# Varying a minibinder against a pentapeptide repeat protein

The target was a pentapeptide repeat-containing protein from Enterobacteriaceae, possibly a single domain of it. Its binding site combined a helical stretch near the start of the chain with neighbouring loops bearing hydrophobic, polar and charged side chains.

Target sequence: MNSAELSKILDEHKVWVTSFGANGSKANLRGADLCGADLRDANLCGANLRGANLCGADLRDANLCGANLRDANLRGANLRGANLRDANLCDANLRDANLRDANLCDANLRGADLCGANLCDADLRGANLCDANLCDANLCDANLCDANLCDANLCDANLCGANLRGA

The starting minibinder, 84 residues long: SVEGLSPEELRELNIKYLKQLIEAAKKGDPDELLEAIKRYAIVAPAPAANLAKRFEEVKDDPKEFKRLRRMIIDQGALALKFLQ

Modelled complex:
């Protein structure tokens, strides 16, 4: 996907978001090749990113609230400070991703691969991490209050300071 | 009425009603949210009409109503950032 194509989709999406769906067009980036893309501060709230390739993408402080990221490839992506509240990350590849300070409240991470991910200071309250792979993940100071960790793999995860109340 | 307002006065009124909409969504009372949507229609008729349609579709489904409220909170915050 070329840069001009992406810019047009994002411009129409901004109108869609800020008009509560009345105007513009919701971003359809299903299966898009966004490897290494600069998406810092991008407004992707509610966007369709199912199966998108975001490997190594820069998503710092991006708004992905309610976005569909099912099956997305986010390997090594930088999501520091990103808003992923209510996002669908089912079966997403987040291996080695940077999620420091990210908001994942009520996100669906069922079956997601978070091996080696940095979740330091992340907000995971109410997140569904059922069947997620958190092997070697850094969850230092993460808030996992009321998260669902059923069948999650926490082998070698760092949970120092994590809040596990109700989890 | 909005007919006599300067662009700046209209922007400030839009900010006011959008903030009220976001606060009503945070509180979660369906009646209060509907009233906030109606007030928002004064400054943003098409967005408010779309929100009112969504409200009627989901008001009796607790899961979908929660998603609507969260959408209003999140997208409203982005819309406020654009207005300010």
């Amino acid at each position: 996907m070329n840069s001009a194509e992406l810019s047009k989709i994002l411009d129409e999406h901004k109108v869609w978001v800020t008009s509560f769906g009345a105007n513009g067009s919701k971003a359809n980036l299903r299966g898009a090749d966004l490897c290494g893309a600069d998406l810092r501060d991008a407004n992707l709230c509610g966007a369709n990113l199912r199966g998108a390739n975001l490997c190594g993408a820069d998503l710092r402080d991006a708004n992905l609230c309610g976005a569909n990221l099912r099956d997305a490839n986010l390997r090594g992506a930088n999501l520091r400070g990103a808003n992923l509240r209510d996002a669908n990350l089912c079966d997403a590849n987040l291996r080695d991703a940077n999620l420091r300070d990210a908001n994942l409240c009520d996100a669906n991470l069922r079956g997601a691969d978070l091996c080696g991910a940095n979740l330091c200071d992340a907000d995971l309250r109410g997140a569904n991490l059922c069947d997620a792979n958190l092997c070697d993940a850094n969850l230092c100071d993460a808030n996992l209050c009321d998260a669902n960790l059923c069948d999650a793999n926490l082998c070698d995860a760092n949970l120092c300071g994590a809040n596990l109340r109700g989890a | 009425s909005v007919e006599g307002l300067s662009p700046e006065e209209l922007r400030e009124l839009n900010i006011k009603y959008l903030k009220q909409l976001i606060e009503a969504a945070k509180k979660g009372d369906p009646d209060e949210l509907l009233e906030a949507i109606k007030r928002y229609a004064i400054v943003a008729p098409a967005p408010a009409a779309n929100l009112a349609k969504r409200f009627e579709e989901v008001k009796d489904d607790p899961k979908e109503f929660k998603r609507l409220r969260r959408m209003i909170i999140d997208q409203g915050a982005l819309a406020l950032k654009f207005l300010q």

Every structure and outcome described here came from computation, and none was measured.

In the starting model, the binder's Leu18 and Leu21 (helix 1), Tyr40 (helix 2), Leu51 (helix 3) and Gln75 (helix 4) gathered around the target's Phe20. Helix 4 also spanned the site from the target's Lys14 to its Asp106. Each design was made from the running best and compared with it.

## Q75Y

The short version for Q75Y was better predicted binding. In helix 4, Gln75 had rested against the target's Val17, Phe20 and Cys45. Tyrosine kept those partners and added Trp16, suggesting that a broad aromatic ring suited this hydrophobic patch. This design became the running best.

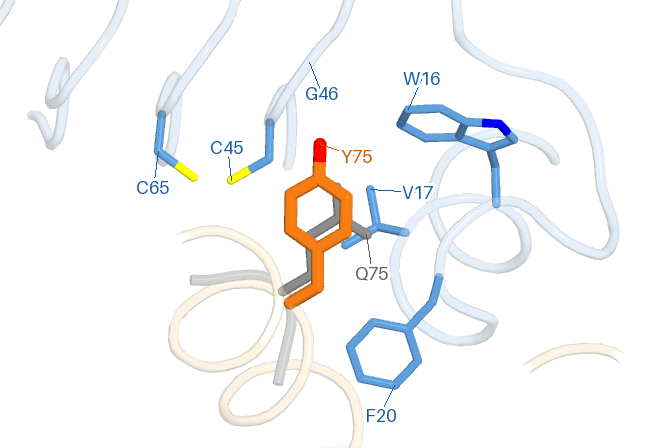
Q75Y, with the old side chain in gray, the new one in orange and target residues, including Trp16, Val17, Phe20 and Cys45, in blue. Dashes in these pictures mark polar contacts in a single prediction; the description keeps to bonds found in a majority of the models.

## L21N and L78S

The predicted consequence of L21N with L78S was weakened binding. Position 21 in helix 1 lost its contact with the target's Phe20, while position 78 in helix 4 traded packing against the target's Val17 and Asn63 for a hydrogen bond to Asn43. That bond probably could not repay the lost nonpolar contact, though either replacement could have been responsible. Neither was kept.

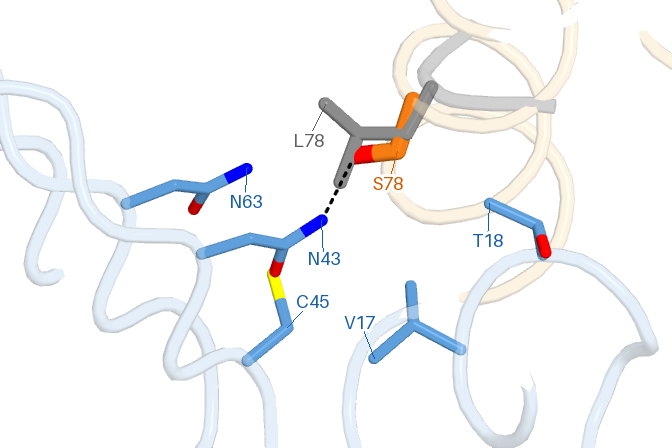
L78S beside the target's Val17, Asn43 and Asn63.

## Y75W

The Y75W variant's modelled engagement with the target remained about steady. Like tyrosine, tryptophan lay against the target's Trp16, Val17, Phe20 and Cys45, although the binder's Leu78 lost touch with Val17. Either aromatic ring seemed to serve, and Tyr75 stayed.

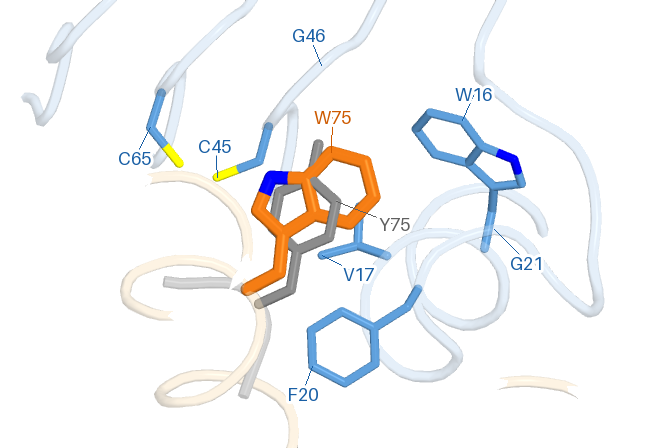
Y75W among the target's Trp16, Val17, Phe20 and Cys45.

## N50V and F82E

The computed binding call for N50V with F82E was a gain. In helix 3, Asn50 had made a hydrogen bond to the backbone of the target's Phe20, whereas valine leaned on Ala22. In helix 4, glutamate preserved Phe82's packing against the target's Lys14 and added a salt bridge to it. Both the nonpolar contact and the charge pairing may have helped, and the replacements entered the running best together.

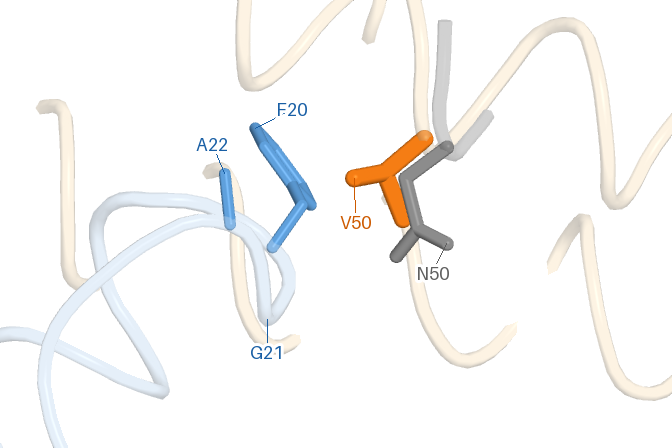
N50V beside the target's Phe20, Gly21 and Ala22.

## G76I

In short, G76I was predicted to bind far worse. Gly76 in helix 4 had only grazed the target's Phe20. Isoleucine pressed against that ring, but the binder's Leu18 and Leu21 both lost contact with it. Having no side chain, glycine probably left room for Phe20 to settle among the helices, and it was retained.

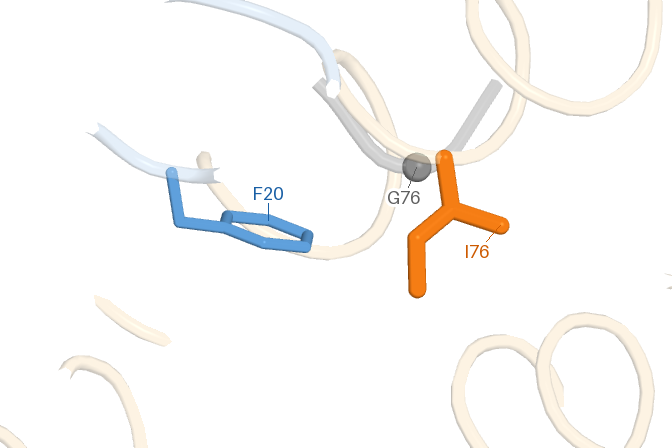
G76I next to the target's Phe20.

## L18Y and L78H

The expected consequence of L18Y with L78H was greatly weakened binding. Tyr18 in helix 1 still met the target's Phe20 and added a hydrogen bond to the backbone of the target's Thr18. In helix 4, His78 gave up the target's Val17, kept Asn63, reached Asn43 and formed a hydrogen bond to the backbone of Asp41.

Elsewhere, the binder's Ile72 gained contact with Phe20 as its Tyr40 lost it, and its Asp74 gained a backbone hydrogen bond with the target's Asn63. Disturbed hydrophobic packing may have outweighed the new bonds, but the blame could not be divided. Both leucines stayed.

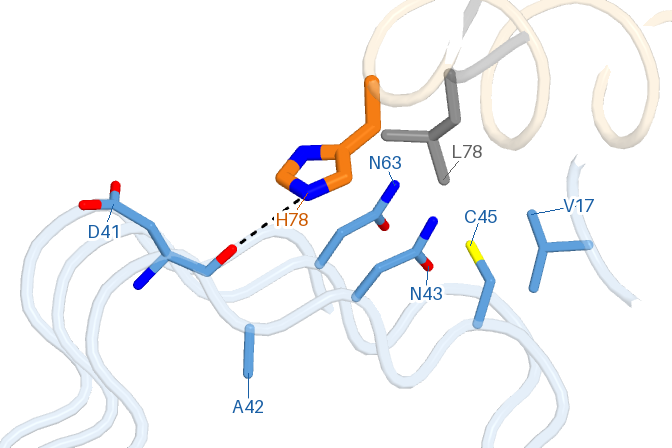
L78H near the target's Val17, Asp41, Asn43 and Asn63.

## R70Q

The R70Q variant's predicted engagement held roughly level. Arg70 in helix 4 had formed salt bridges with the target's Asp86 and Asp106, while sitting close to the similarly positive Arg85. Glutamine simply rested on Arg85. The loss of attraction and the relief from repulsion may have cancelled, and the running best kept arginine.

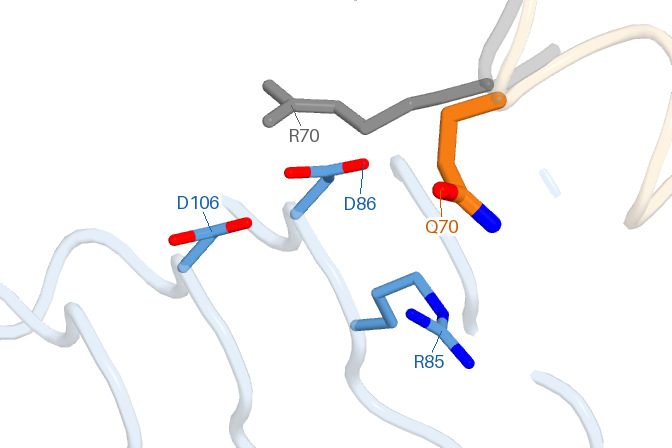
R70Q with the target's Arg85, Asp86 and Asp106.

## Y75K

For Y75K, the modelled binding call was a loss. Lysine touched the same target residues as tyrosine (Trp16, Val17, Phe20 and Cys45), so the contacts alone did not explain the result. A flexible, charged chain plausibly suited this hydrophobic patch less well than a ring, and it was dropped.

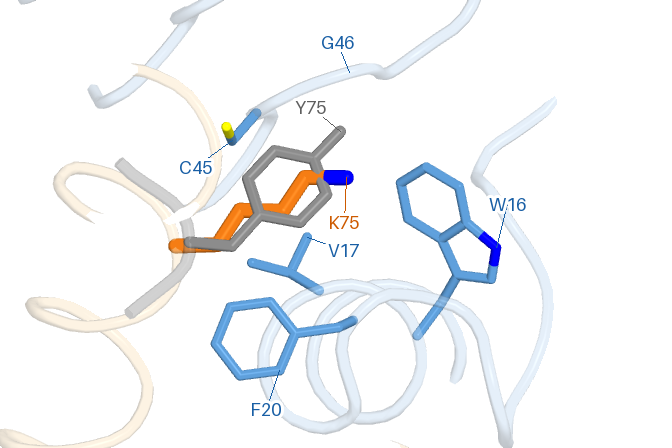
Y75K against the target's Trp16, Val17, Phe20 and Cys45.

## L51V and D74L

The short version for L51V with D74L was worse predicted binding. The smaller valine in helix 3 still reached the target's Phe20. In helix 4, Asp74 had touched the target's Cys65 and formed a salt bridge with Arg85, despite the nearby negative charge of Asp86. Leucine instead lay against the target's Cys45, Asn63 and Cys65. The missing salt bridge was a plausible cost, though a looser fit at position 51 could also have mattered. Neither replacement was carried forward.

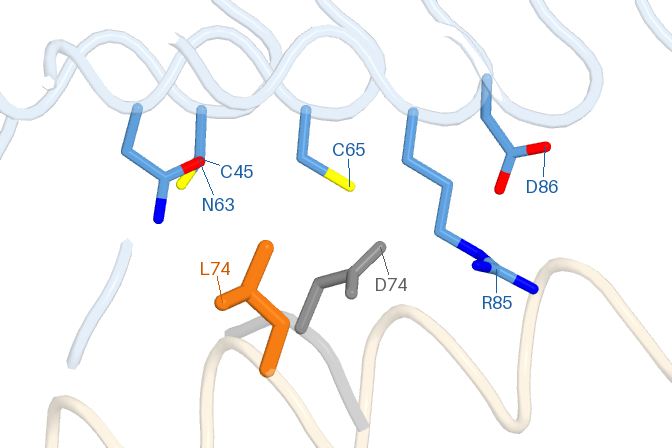
D74L near the target's Cys45, Asn63, Cys65 and Arg85.

## Y75L and E82Q

Together, Y75L and E82Q weakened the computed binding. Leu75 held on to the target's Val17 and Phe20 but lost Trp16 and Cys45. Gln82 touched the target's Thr18 in place of the packing and salt bridge with Lys14. Either loss along helix 4 could have hurt, and the pair was set aside.

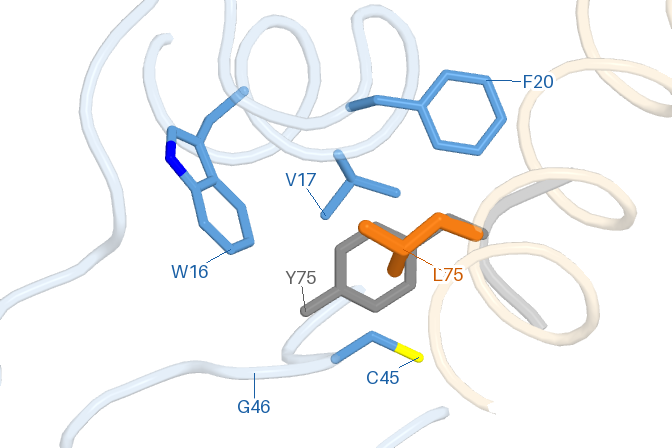
Y75L with the target's Trp16, Val17, Phe20 and Cys45.

## L78K

The L78K variant's predicted engagement faded sharply. Leu78 had nestled against the target's Val17 and Asn63. With lysine there, the binder could not be reliably placed on the target, leaving no new contacts to interpret. A charge may have been poorly tolerated in this partly nonpolar spot. Leucine remained.

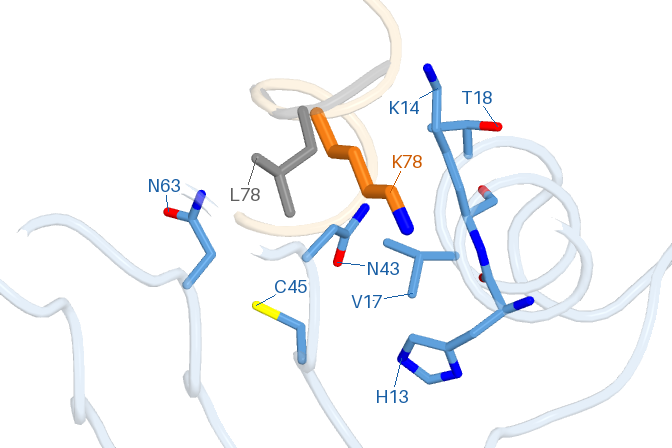
L78K laid onto the earlier design's pose, near the target's Lys14, Val17, Asn43 and Asn63.

## P47L

The computed binding call for P47L was a large loss. Both proline and leucine at this helix 3 position touched the target's Ser19 and Ala22, so the contacts offered no explanation. Proline's compact, rigid ring may have helped set the local shape, and it was kept.

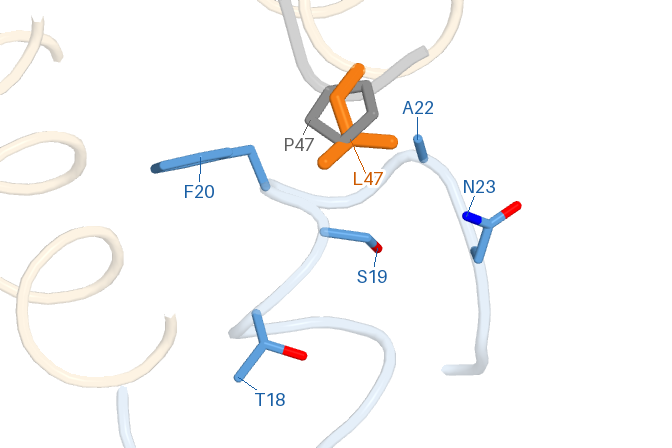
P47L beside the target's Ser19 and Ala22.

## L18F

Put briefly, L18F was expected to bind far worse. Phenylalanine in helix 1 met the target's Phe20, as leucine had, leaving the cause unclear. Since the design containing L18Y also fared badly, one inference was that an aromatic ring was too bulky here. Leu18 stayed.

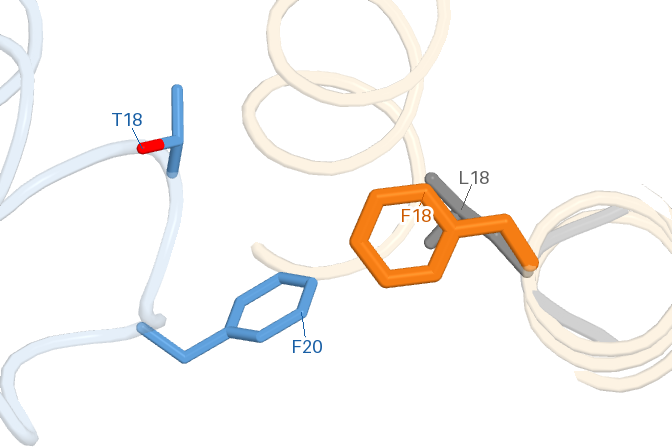
L18F next to the target's Thr18 and Phe20.

## D74W

The modelled consequence of D74W was weakened binding. Tryptophan in helix 4 kept contact with the target's Cys65 and reached Asn83, but forfeited the salt bridge to Arg85. As in the design containing D74L, extra packing apparently failed to make up for the charge pair. Asp74 was retained.

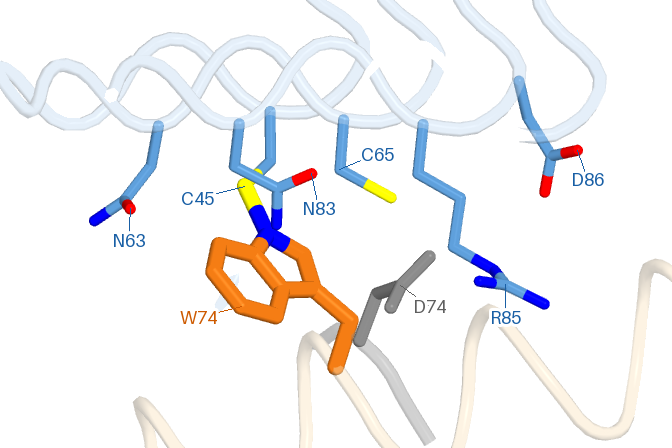
D74W among the target's Cys65, Asn83, Arg85 and Asp86.

## R70H

The R70H variant's predicted engagement intensified. Histidine gave up arginine's salt bridges to the target's Asp86 and Asp106, and instead made both hydrogen bonds and packing contacts with Arg85 and Asp86. Being mostly neutral, it probably eased the repulsion from Arg85 while supplying bonds that glutamine had not. This design became the running best.

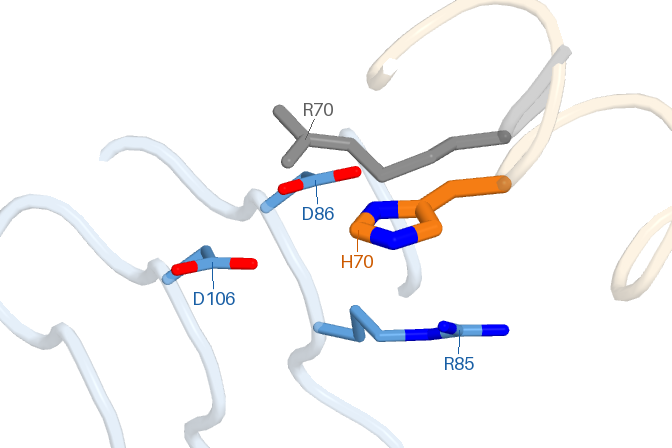
R70H with the target's Arg85, Asp86 and Asp106.

## I72V

The predicted binding call for I72V was essentially no change. Isoleucine and valine in helix 4 each only brushed the target's Phe20, so shortening the side chain presumably cost little. Ile72 stayed.

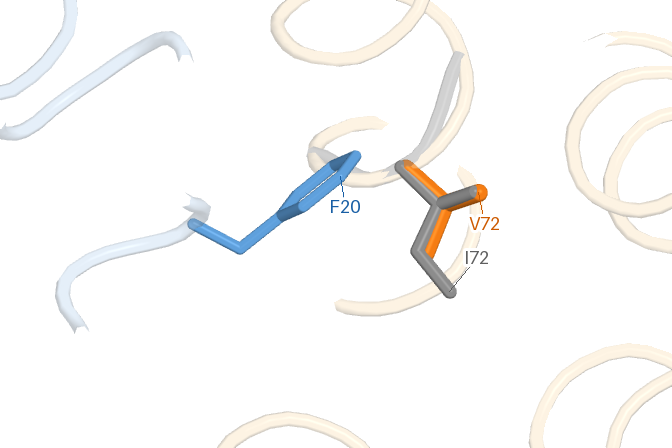
I72V near the target's Phe20.

## A46M

The short version for A46M was no real change in expected binding. Ala46 in helix 3 had made only marginal contact with the target's Ala22, and the longer methionine did no more, suggesting a position at the fringe of the interface. Alanine was kept.

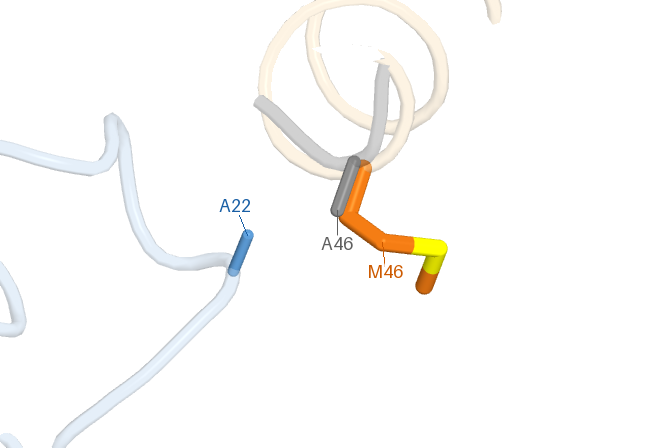
A46M near the target's Ala22.

## The best design: N50V, R70H, Q75Y and F82E

The best design overall carried these four replacements. Its predicted binding ranked far above that of the starting design, and its interface was modelled with confidence.

Its sequence: SVEGLSPEELRELNIKYLKQLIEAAKKGDPDELLEAIKRYAIVAPAPAAVLAKRFEEVKDDPKEFKRLRHMIIDYGALALKELQ

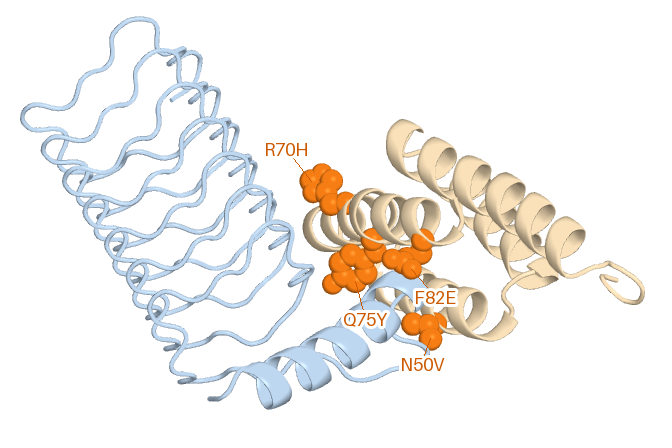
The whole final complex, with the target in pale blue, the binder in pale orange and the side chains changed by N50V, R70H, Q75Y and F82E as orange spheres.

## What this target wanted from a binder

The predictions favored a closely fitted hydrophobic pocket for the target's Phe20, lined by the binder's Leu18, Leu21, Tyr40 and Leu51, with Gly76 apparently leaving room. Binder position 75 did best with an aromatic ring, tyrosine or tryptophan, spanning the target's Trp16, Val17, Phe20 and Cys45. Around this core, the best design placed Pro47 and Val50 against the target's Ala22, Leu78 against its Asn63 and Ala79 against its Thr18.

Along helix 4, the models favored matched polar partners: aspartate at 74 for the target's Arg85, and histidine at 70 for its Arg85 and Asp86. The binder's Lys66 paired with the target's Asp106 in the final model, and its Glu82 with the target's Lys14, although Glu82's benefit was never isolated.

The predictions argued most strongly against added bulk at binder positions 18 and 76, leucine at 47 and lysine at 78. They also disfavored lysine at 75 and trading the salt bridge at 74 for hydrophobic contact. The replacements tried at 46 and 72 made little difference.